Scientist: The target is a FkbM domain-containing methyltransferase from Halobacteria.

Target sequence: MNHRLYELYNRVIGIVQEQGVVELFKQSTHHLHNHYVAPKLPRTTANYNGIKVQAARYFDPYLSWRNKDLPNYESGIVSGLEEHVRPGDRIAIVGGGWGVTAVKAAQETGSTGEVIVYEGSIQEVKHVEDTIKKNDVQNRVEVIHSIVGPHISLRGKPGEASQISPEELPECDVLELDCEGSEIEILENLFIRPRAIVVETHGINGAPSSKVEDLLKNLSYSITSKQIADKGNTEMCIENDIYVLAAVQE

Starting nanobody, numbered sequentially like the target: QVQLQESGGGLVQAGDSLRLSCAASGRTSHLRVSGWFRQAPGKEREFVAGISLKDGSTHYADFVKGRFTISRDNVKNTVYLQMNSLKPEDTAVYYCAAAQWKLIPTEEERYDYWGQGTQVTVSS

Co-folded model of the target and the binder:
């Protein structure tokens, strides 16, 4: 057998074996990391619209390229809060996310104001609690593990969020709604009349911007602004009718 | 869903003490603040004292000047107003109120639930 052919054969075999073994090793370590290691690692701080959040895990070799600051995170709601929150306001938030808008609301209302966050997901409750603590507003922000819906007794699961009806929302000065399609049902059953409402629309989830506008007008609110919900995702927001409406009581 | 019931009012002489109670029943787990207001004849209802149901912090109107003390018993869902060194100008209907917000407001429109009131009369 020619030495050149034997060397080529060994080179090809070595590449195939090395690539296959390396790829199998990468997949196995990624699975082990995600199930057994990553939950135990310390998290790193990221900045979402100027707010510190505990988003990424320390030493995550597969996700480090995507652990960026998000300067436009929830920019539409943040803008609506900046426009309408006054010092000393009580702000109710339905839908907590990472807690960015809770911190922004607490900062805008100052030391004499306060914030309540209703969040149905226990994981997002933890995100909000971590975020408010990280930004030193935990003494003015309360997080309630609850789903806000029109029929409280029909929705609960054992060991998960309690349910409250929209009629049970406390009197507040500003109401923020970002609850992934429940906005219509909340507005239809709202008994309180906050000075301002800031609501994110979700056209793909049955909360189109035109219907939310009509509901706000029927509640005797004047629309003060309509903005793209996330300036960092303009095309996606336009295509899916994801806007933020800010409105004030007439 | 929340009922507040005041008790302990009555007729007393100037310089006497009186203890008001406010028992809460119904869905009380969401309450964060309880307070006392009073209304004298021909006057607007005014803030007297408030207490955080979570951490026990208190706030008093300036006219109290250390004469009144608000306290709580979270096991009994009851809030108390101890009124010492009573004056004729303390004569009023005293109302218990409660709210779901944790900071103690002094504005009556910031309170979600109200009792029926209890009369306190201080004779000279």
């Amino acid at each position: 057998m020619n030495h050149r052919l034997y060397e080529l054969y060994n080179r090809v075999i070595g590449i195939v074996q090395e690539q296959g073994v390396v790829e199998l090793f990468k997949q196995s370590t990624h699975h082990l990391h995600n199930h057994y290691v990553a939950p135990k690692l310390p998290r790193t701080t990221a900045n979402y619209n100027g707010i510190k959040v505990q988003a990424a895990r320390y030493f995550d070799p597969y996700l480090s390229w995507r652990n960026k600051d998000l300067p436009n995170y929830e920019s539409g709601i943040v803008s609506g809060l900046e426009e309408h929150v006054r010092p000393g306001d009580r702000i109710a938030i339905v839908g907590g996310g990472w807690g960015v808008t809770a911190v922004k609301a607490a900062q805008e209302t100052g030391s004499t104001g306060e914030v309540i966050v209703y969040e149905g997901s226990i994981q997002e409750v933890k995100h909000v609690e971590d975020t408010i603590k990280k930004n030193d507003v935990q003494n003015r922000v309360e997080v309630i593990h609850s789903i806000v819906g029109p029929h409280i007794s029909l929705r609960g699961k054992p060991g998960e969020a309690s349910q409250i009806s929209p009629e049970e929302l406390p009197e507040c000065d500003v109401l923020e709604l970002d609850c992934e399609g429940s906005e219509i049902e909340i507005l239809e059953n709202l008994f309180i009349r906050p000075r301002a409402i800031v609501v994110e629309t979700h056209g793909i989830n049955g909360a189109p911007s035109s219907k939310v506008e009509d509901l706000l007008k029927n509640l005797s609110y004047s629309i003060t602004s309509k903005q793209i919900a996330d300036k960092g995702n303009t095309e996606m927001c336009i295509e899916n009718d994801i806007y933020v409406l800010a409105a004030v009581q007439e | 869903q929340v009922q507040l019931q005041e008790s302990g009012g009555g007729l007393v002489q100037a310089g006497d003490s009186l203890r008001l109670s406010c028992a809460a029943s119904g869905r009380t787990s969401h309450l964060r603040v309880s307070g006392w207001f009073r209304q004298a004849p021909g006057k607007e209802r005014e803030f007297v004292a408030g207490i955080s149901l979570k951490d026990g912090s208190t706030h008093y109107a300036d006219f109290v000047k250390g004469r009144f003390t608000i306290s709580r018993d979270n096991v009994k869902n009851t809030v108390y107003l101890q009124m010492n060194s009573l004056k004729p100008e303390d004569t009023a209907v005293y109302y218990c109120a409660a709210a779901q917000w944790k900071l103690i407001p002094t504005e009556e429109e910031r309170y979600d639930y109200w009792g029926q009131g209890t009369q306190v009369t201080v004779s000279s």

Colleague: Every structure and effect here is a computed prediction, not an experimental measurement.

Scientist: What does L103I in the nanobody's CDR3 do?

Colleague: The predicted effect is neutral. L103 lies against the target's E114 and hydrogen-bonds to it through its own backbone. Isoleucine keeps this arrangement and also reaches target T112, while the binder's K102 loses a hydrogen bond to the backbone of target Q138. These similarly sized hydrophobic residues seem interchangeable here, and the starting design remains the current lead.

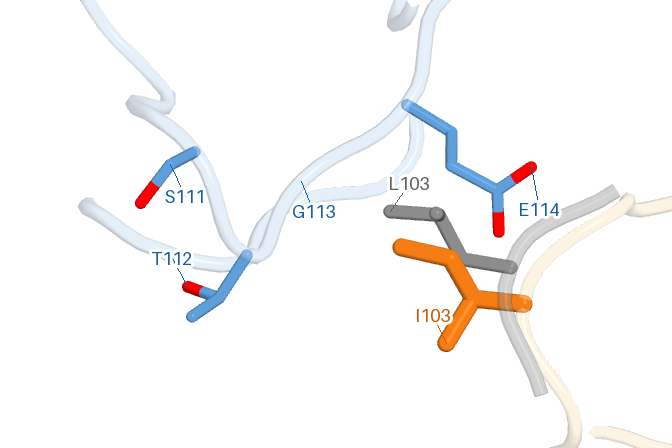
L103I beside target residues S111, T112, G113 and E114, with the old side chain in gray, the new one in orange and the target's residues in blue. Throughout, dashed lines are the polar contacts of just the one model drawn; the text goes by what most predictions agree on, which may be fewer bonds.

Scientist: And K102Y, next door in CDR3?

Colleague: That is a predicted loss, so it is dropped. K102 bonds through its backbone to the target's E114, donates hydrogen bonds to the backbones of Q138 and N139, and rests against R140. The tyrosine mutant has no reliably modelled binding position, so its contacts are unknown. A stiff, bulky ring may fit poorly where a slender chain can bend along the surface.

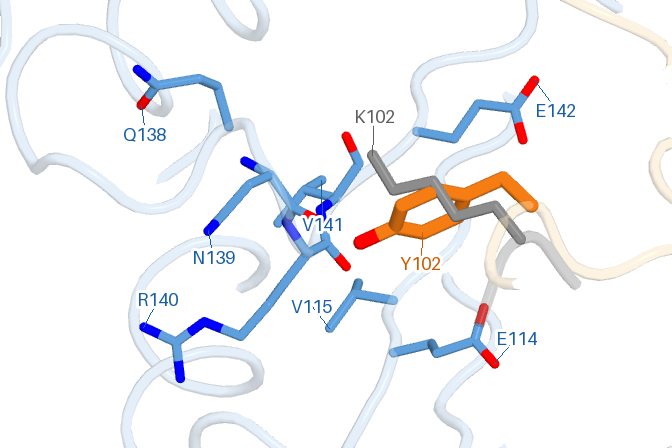
K102Y with target residues E114, V115 and Q138 through E142.

Scientist: What about threonine at binder position 103, L103T?

Colleague: It scores below the current lead, with an uncertain placement on the target, so leucine stays. Threonine could in principle make the same backbone bond to target E114. Branching near the backbone is an unlikely culprit, because isoleucine shares it. More plausibly, a small polar side chain covers too little of E114.

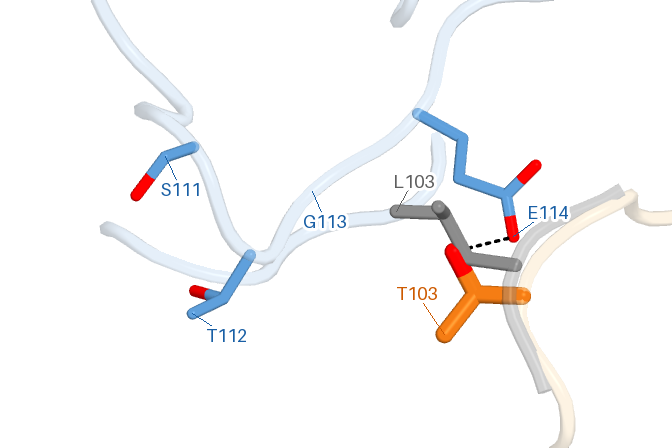
L103T beside target residues S111 through E114.

Scientist: How does A99S, near the start of CDR3, fare?

Colleague: It is predicted to bind more tightly. Alanine only grazes the target's R90, whereas serine's hydroxyl hydrogen-bonds to it. A small polar group is a natural partner for arginine, which may explain the gain, even though the binder's K102 gives up its bond to the backbone of target N139. A99S becomes the current lead.

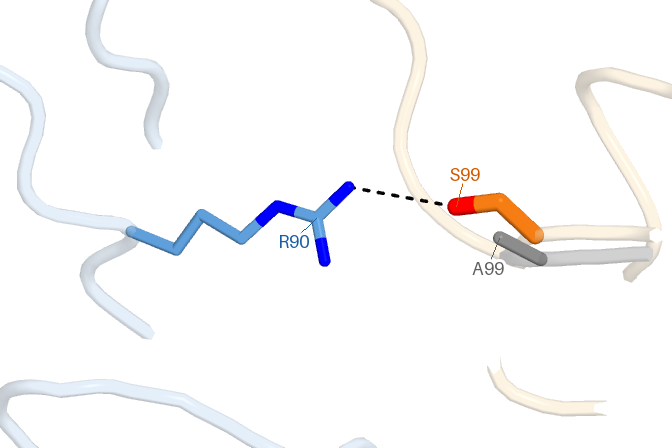
A99S and target residue R90.

Scientist: On that background, what happens with W101L in CDR3?

Colleague: It is expected to reduce affinity sharply. W101 nestles among the target's R90, I91, A92, E114, V115, I116, P170 and C172, and hydrogen-bonds to the backbone of E171. Tryptophan suits this largely nonpolar patch because it pairs a broad ring with an NH donor. Leucine is smaller and has no side-chain donor, and the mutant cannot be placed with any certainty. I infer that W101 anchors the interface, and it stays.

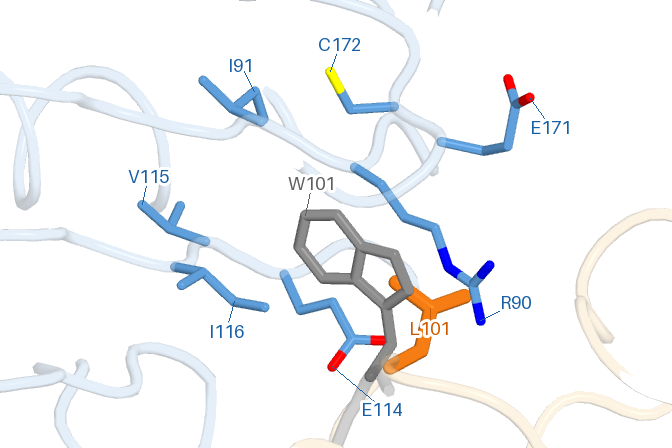
W101L laid onto the earlier design's pose, among target residues R90, I91, E114, V115, I116, E171 and C172.

Scientist: Suppose the binder takes a charge at 103, with L103R?

Colleague: It scores level with the current lead. Arginine preserves leucine's contacts with target E114, leans on T112 and hydrogen-bonds to the T112 backbone. Its long stem probably stands in for leucine. Elsewhere, the binder's R27 and Q100 bond to the backbones of target Q163 and E168, respectively, and binder D112 meets target P170. These extra contacts bring no predicted advantage, so the mutation is not kept.

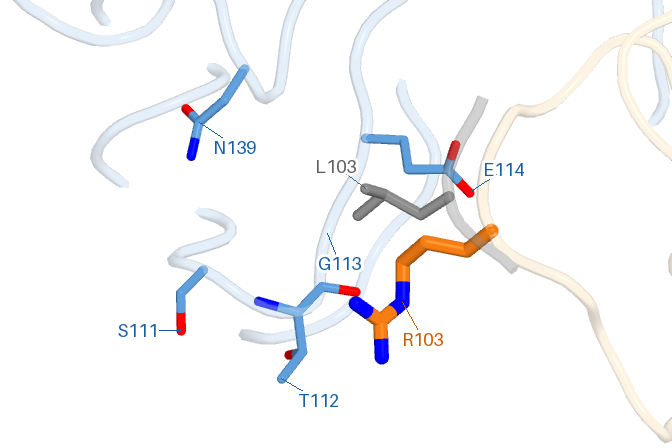
L103R with target residues S111 through E114 and N139.

Scientist: And K54E/K102R/L103R, which changes CDR2 as well as CDR3?

Colleague: The prediction is essentially unchanged. The binder's K54 only brushes target E142, and glutamate there puts two negative charges close together. R102 keeps the backbone bond to target E114 but trades the bond to Q138 for close contact and a salt bridge with E142. R103 holds on to E114 and bonds to the backbone of target S111, while binder R27 settles against target E168. Repulsion and attraction around E142 may cancel, though this mutant cannot separate them. The current lead stands.

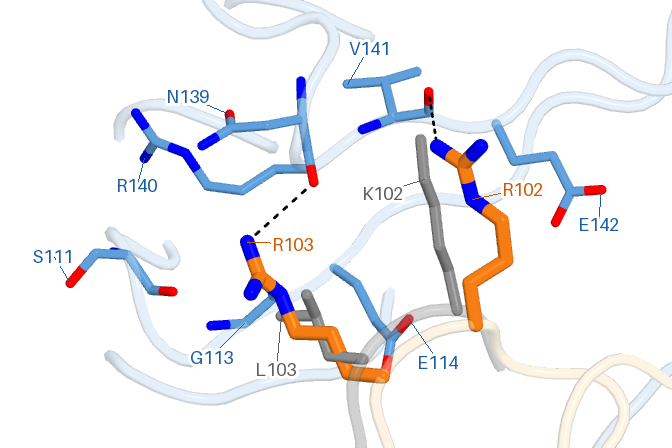
K102R and L103R with target residues S111, G113, E114 and N139 through E142.

Scientist: What about the hydrophobic set K54F/Q100M/D112L?

Colleague: The predicted effect is strongly negative, and none is carried forward. In the current lead, the binder's Q100 rests on target P170, while K54 and D112 just skim target E142 and E171, respectively. The mutant yields no dependable model of the complex. Nonpolar groups may be ill suited to these acidic surroundings, or the loops may change shape, but no single mutation can be blamed.

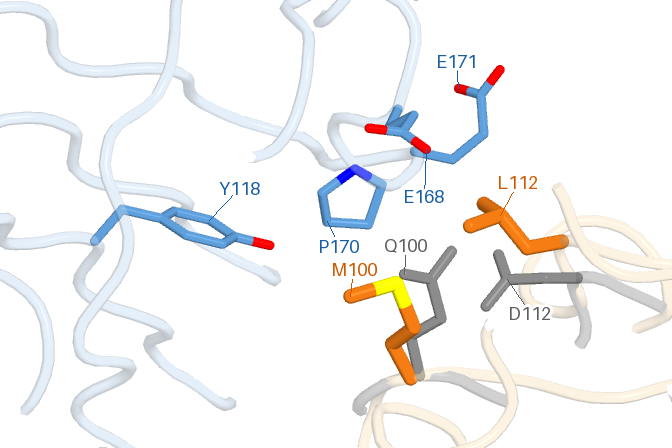
Q100M and D112L with target residues Y118, E168, P170 and E171.

Scientist: How does R32H/W101R/L103R come out?

Colleague: It scores far below the current lead and is discarded. Where it would sit is unclear. In CDR1, R32 forms a salt bridge with target E142, which a shorter, mostly neutral histidine is unlikely to reproduce. W101R puts a charge where tryptophan fills the nonpolar patch, near the target's own positive R90. Since L103R is tolerated alone, the other two are the suspects, and the W101L result points toward the missing tryptophan.

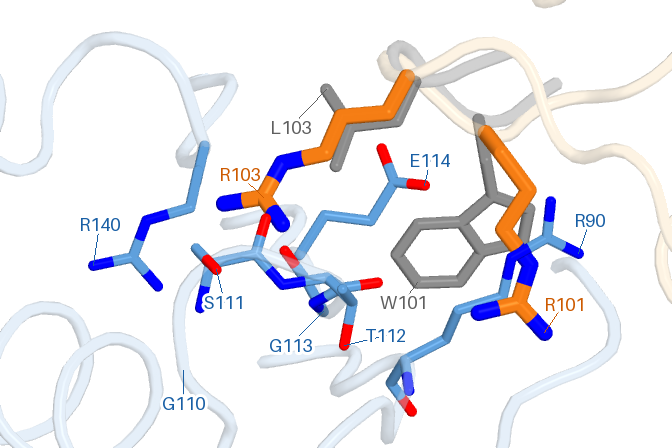
W101R and L103R laid onto the earlier design's pose, with target residues R90, G110 through E114 and R140.

Scientist: What if the binder's serine at 99 becomes glycine, S99G?

Colleague: No real change in affinity is predicted. The hydrogen bond to target R90 disappears, and glycine makes no lasting contact in its place. That weakens the idea that this bond accounts for serine's advantage over alanine. Serine and glycine might both suit the loop's shape better, but the contacts don't settle it. S99 stays.

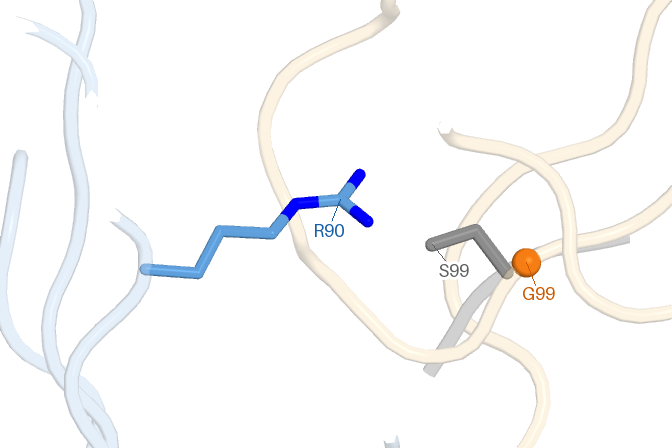
S99G and target residue R90.

Scientist: And P105S, further along CDR3?

Colleague: It scores about the same as the current lead. Proline has only a glancing contact with target R90, and serine has no persistent one. The binder's K102 gains a bond to the backbone of target V141 and a salt bridge with E142, while binder R110 loses its salt bridge with target D173. Removing proline's constraint may let the loop exchange contacts of similar worth. The current lead is unchanged.

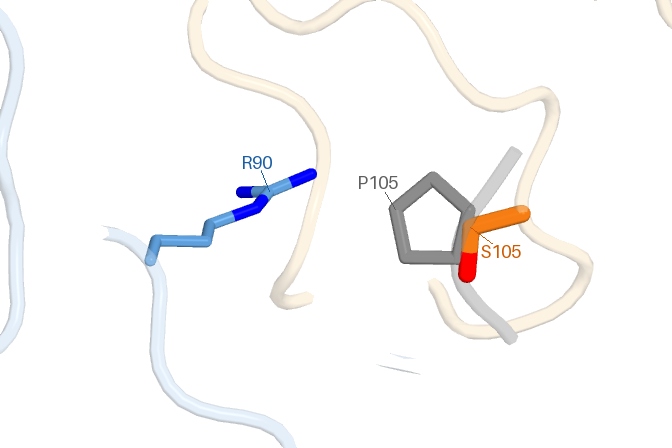
P105S and target residue R90.

Scientist: What does methionine do at binder position 102, K102M?

Colleague: It gives a predicted gain. The backbone bond to target E114 survives, and lysine's bond to Q138 gives way to a snug fit along target R140, V141 and E142. The binder's L103 also comes against target T112. Methionine is flexible like lysine and arginine, unlike tyrosine's ring, and probably benefits from lying on this surface without a charge to bury near R140. A99S/K102M is now the current lead.

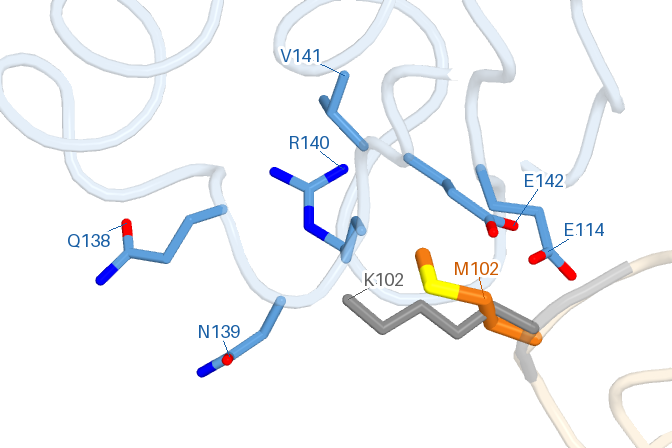
K102M with target residues E114 and Q138 through E142.

Scientist: Over in CDR1, what about H30L?

Colleague: The predicted effect is negligible. Histidine has no consistent contact, whereas leucine lies against target I164 and E168. The binder's Q1 also meets E168, and R27 and Q100 bond to the backbones of target Q163 and E168. However, binder S99 loses its bond to target R90, and L103 leaves target T112. Gains on one side may offset losses on the other, and the current lead stays as it is.

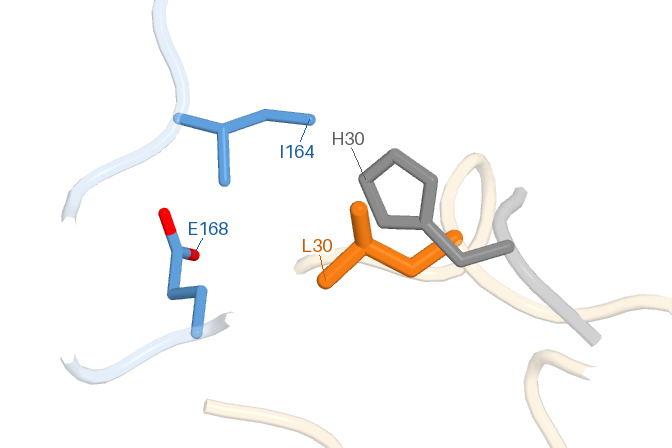
H30L with target residues I164 and E168.

Scientist: What is the result of R27K/R32Y/L103I?

Colleague: It is predicted to bind much more weakly, so it is set aside. The binder's K27 retains the salt bridge to target E168, and I103 makes the same contacts as leucine. Y32 still lies against target E142, but with a neutral hydrogen bond replacing the salt bridge, and binder S99 loses its bond to target R90. The lost charge pair at E142 is a plausible cause, although these modest contact changes don't fully explain so large a drop, and R32Y is not isolated.

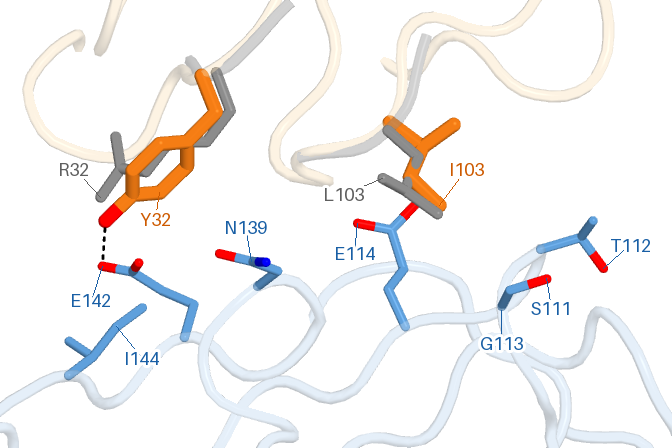
R32Y and L103I with target residues S111 through E114, N139, E142 and I144.

Scientist: And S29D/H30L/P105S, spanning CDR1 and CDR3?

Colleague: This combination is expected to enhance affinity, and it becomes the current lead. Binder position 29 has no stable target contact as either serine or aspartate, and S105, like proline, only grazes target R90. L30 again meets target I164 and E168, with binder R27 and Q100 bonding to the Q163 and E168 backbones. Meanwhile, the binder's S99, M102 and L103 lose their contacts with target R90, E142 and T112, respectively.

That closely resembles H30L alone, so the contacts don't explain the gain. H30L and P105S are each neutral singly, the latter on an earlier lead, and S29D never appears alone. The credit belongs to the combination.

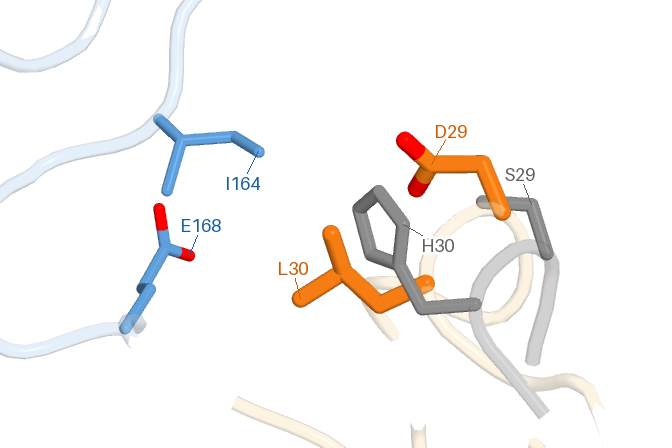
S29D and H30L with target residues I164 and E168.

Scientist: Which design is best overall?

Colleague: The one carrying S29D/H30L/A99S/K102M/P105S. It scores far above the starting nanobody, and its interface is modelled with confidence.

Final sequence: QVQLQESGGGLVQAGDSLRLSCAASGRTDLLRVSGWFRQAPGKEREFVAGISLKDGSTHYADFVKGRFTISRDNVKNTVYLQMNSLKPEDTAVYYCAASQWMLISTEEERYDYWGQGTQVTVSS

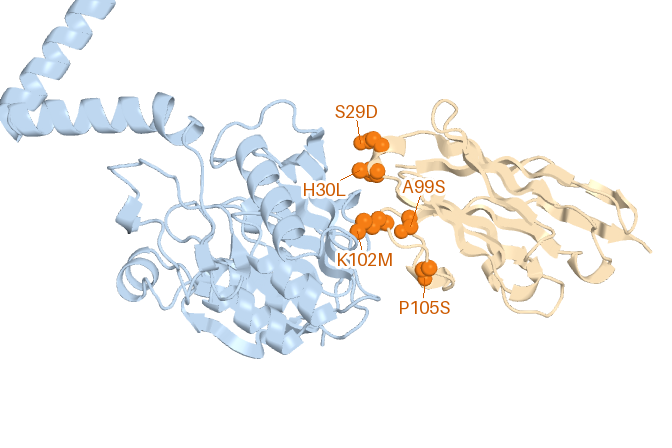
The whole final complex, with the target in pale blue, the binder in pale orange and the side chains that differ from the start as orange spheres.

Scientist: So what does this target want from a binder?

Colleague: The predictions favor a CDR3 built around W101, which fills the patch by target I91, A92, V115, I116 and P170 and bonds to the E171 backbone. Beside it, binder positions 102 and 103 grip target E114 through their backbones. Position 102 does best with flexible, uncharged methionine, while 103 accepts leucine, isoleucine or arginine. Serine or glycine suits 99, and Q100 rests on target P170.

Around that core, the favored design pairs binder R27, R32 and R110 with target E168, E142 and D173, respectively. L30 covers target I164, with a predicted benefit only alongside D29 and S105.

The predictions argue against replacing W101, or placing tyrosine at 102 or threonine at 103. Less certainly, since the evidence comes from combined mutations, they discourage removing the positive charge at 32 or making 54, 100 and 112 hydrophobic together.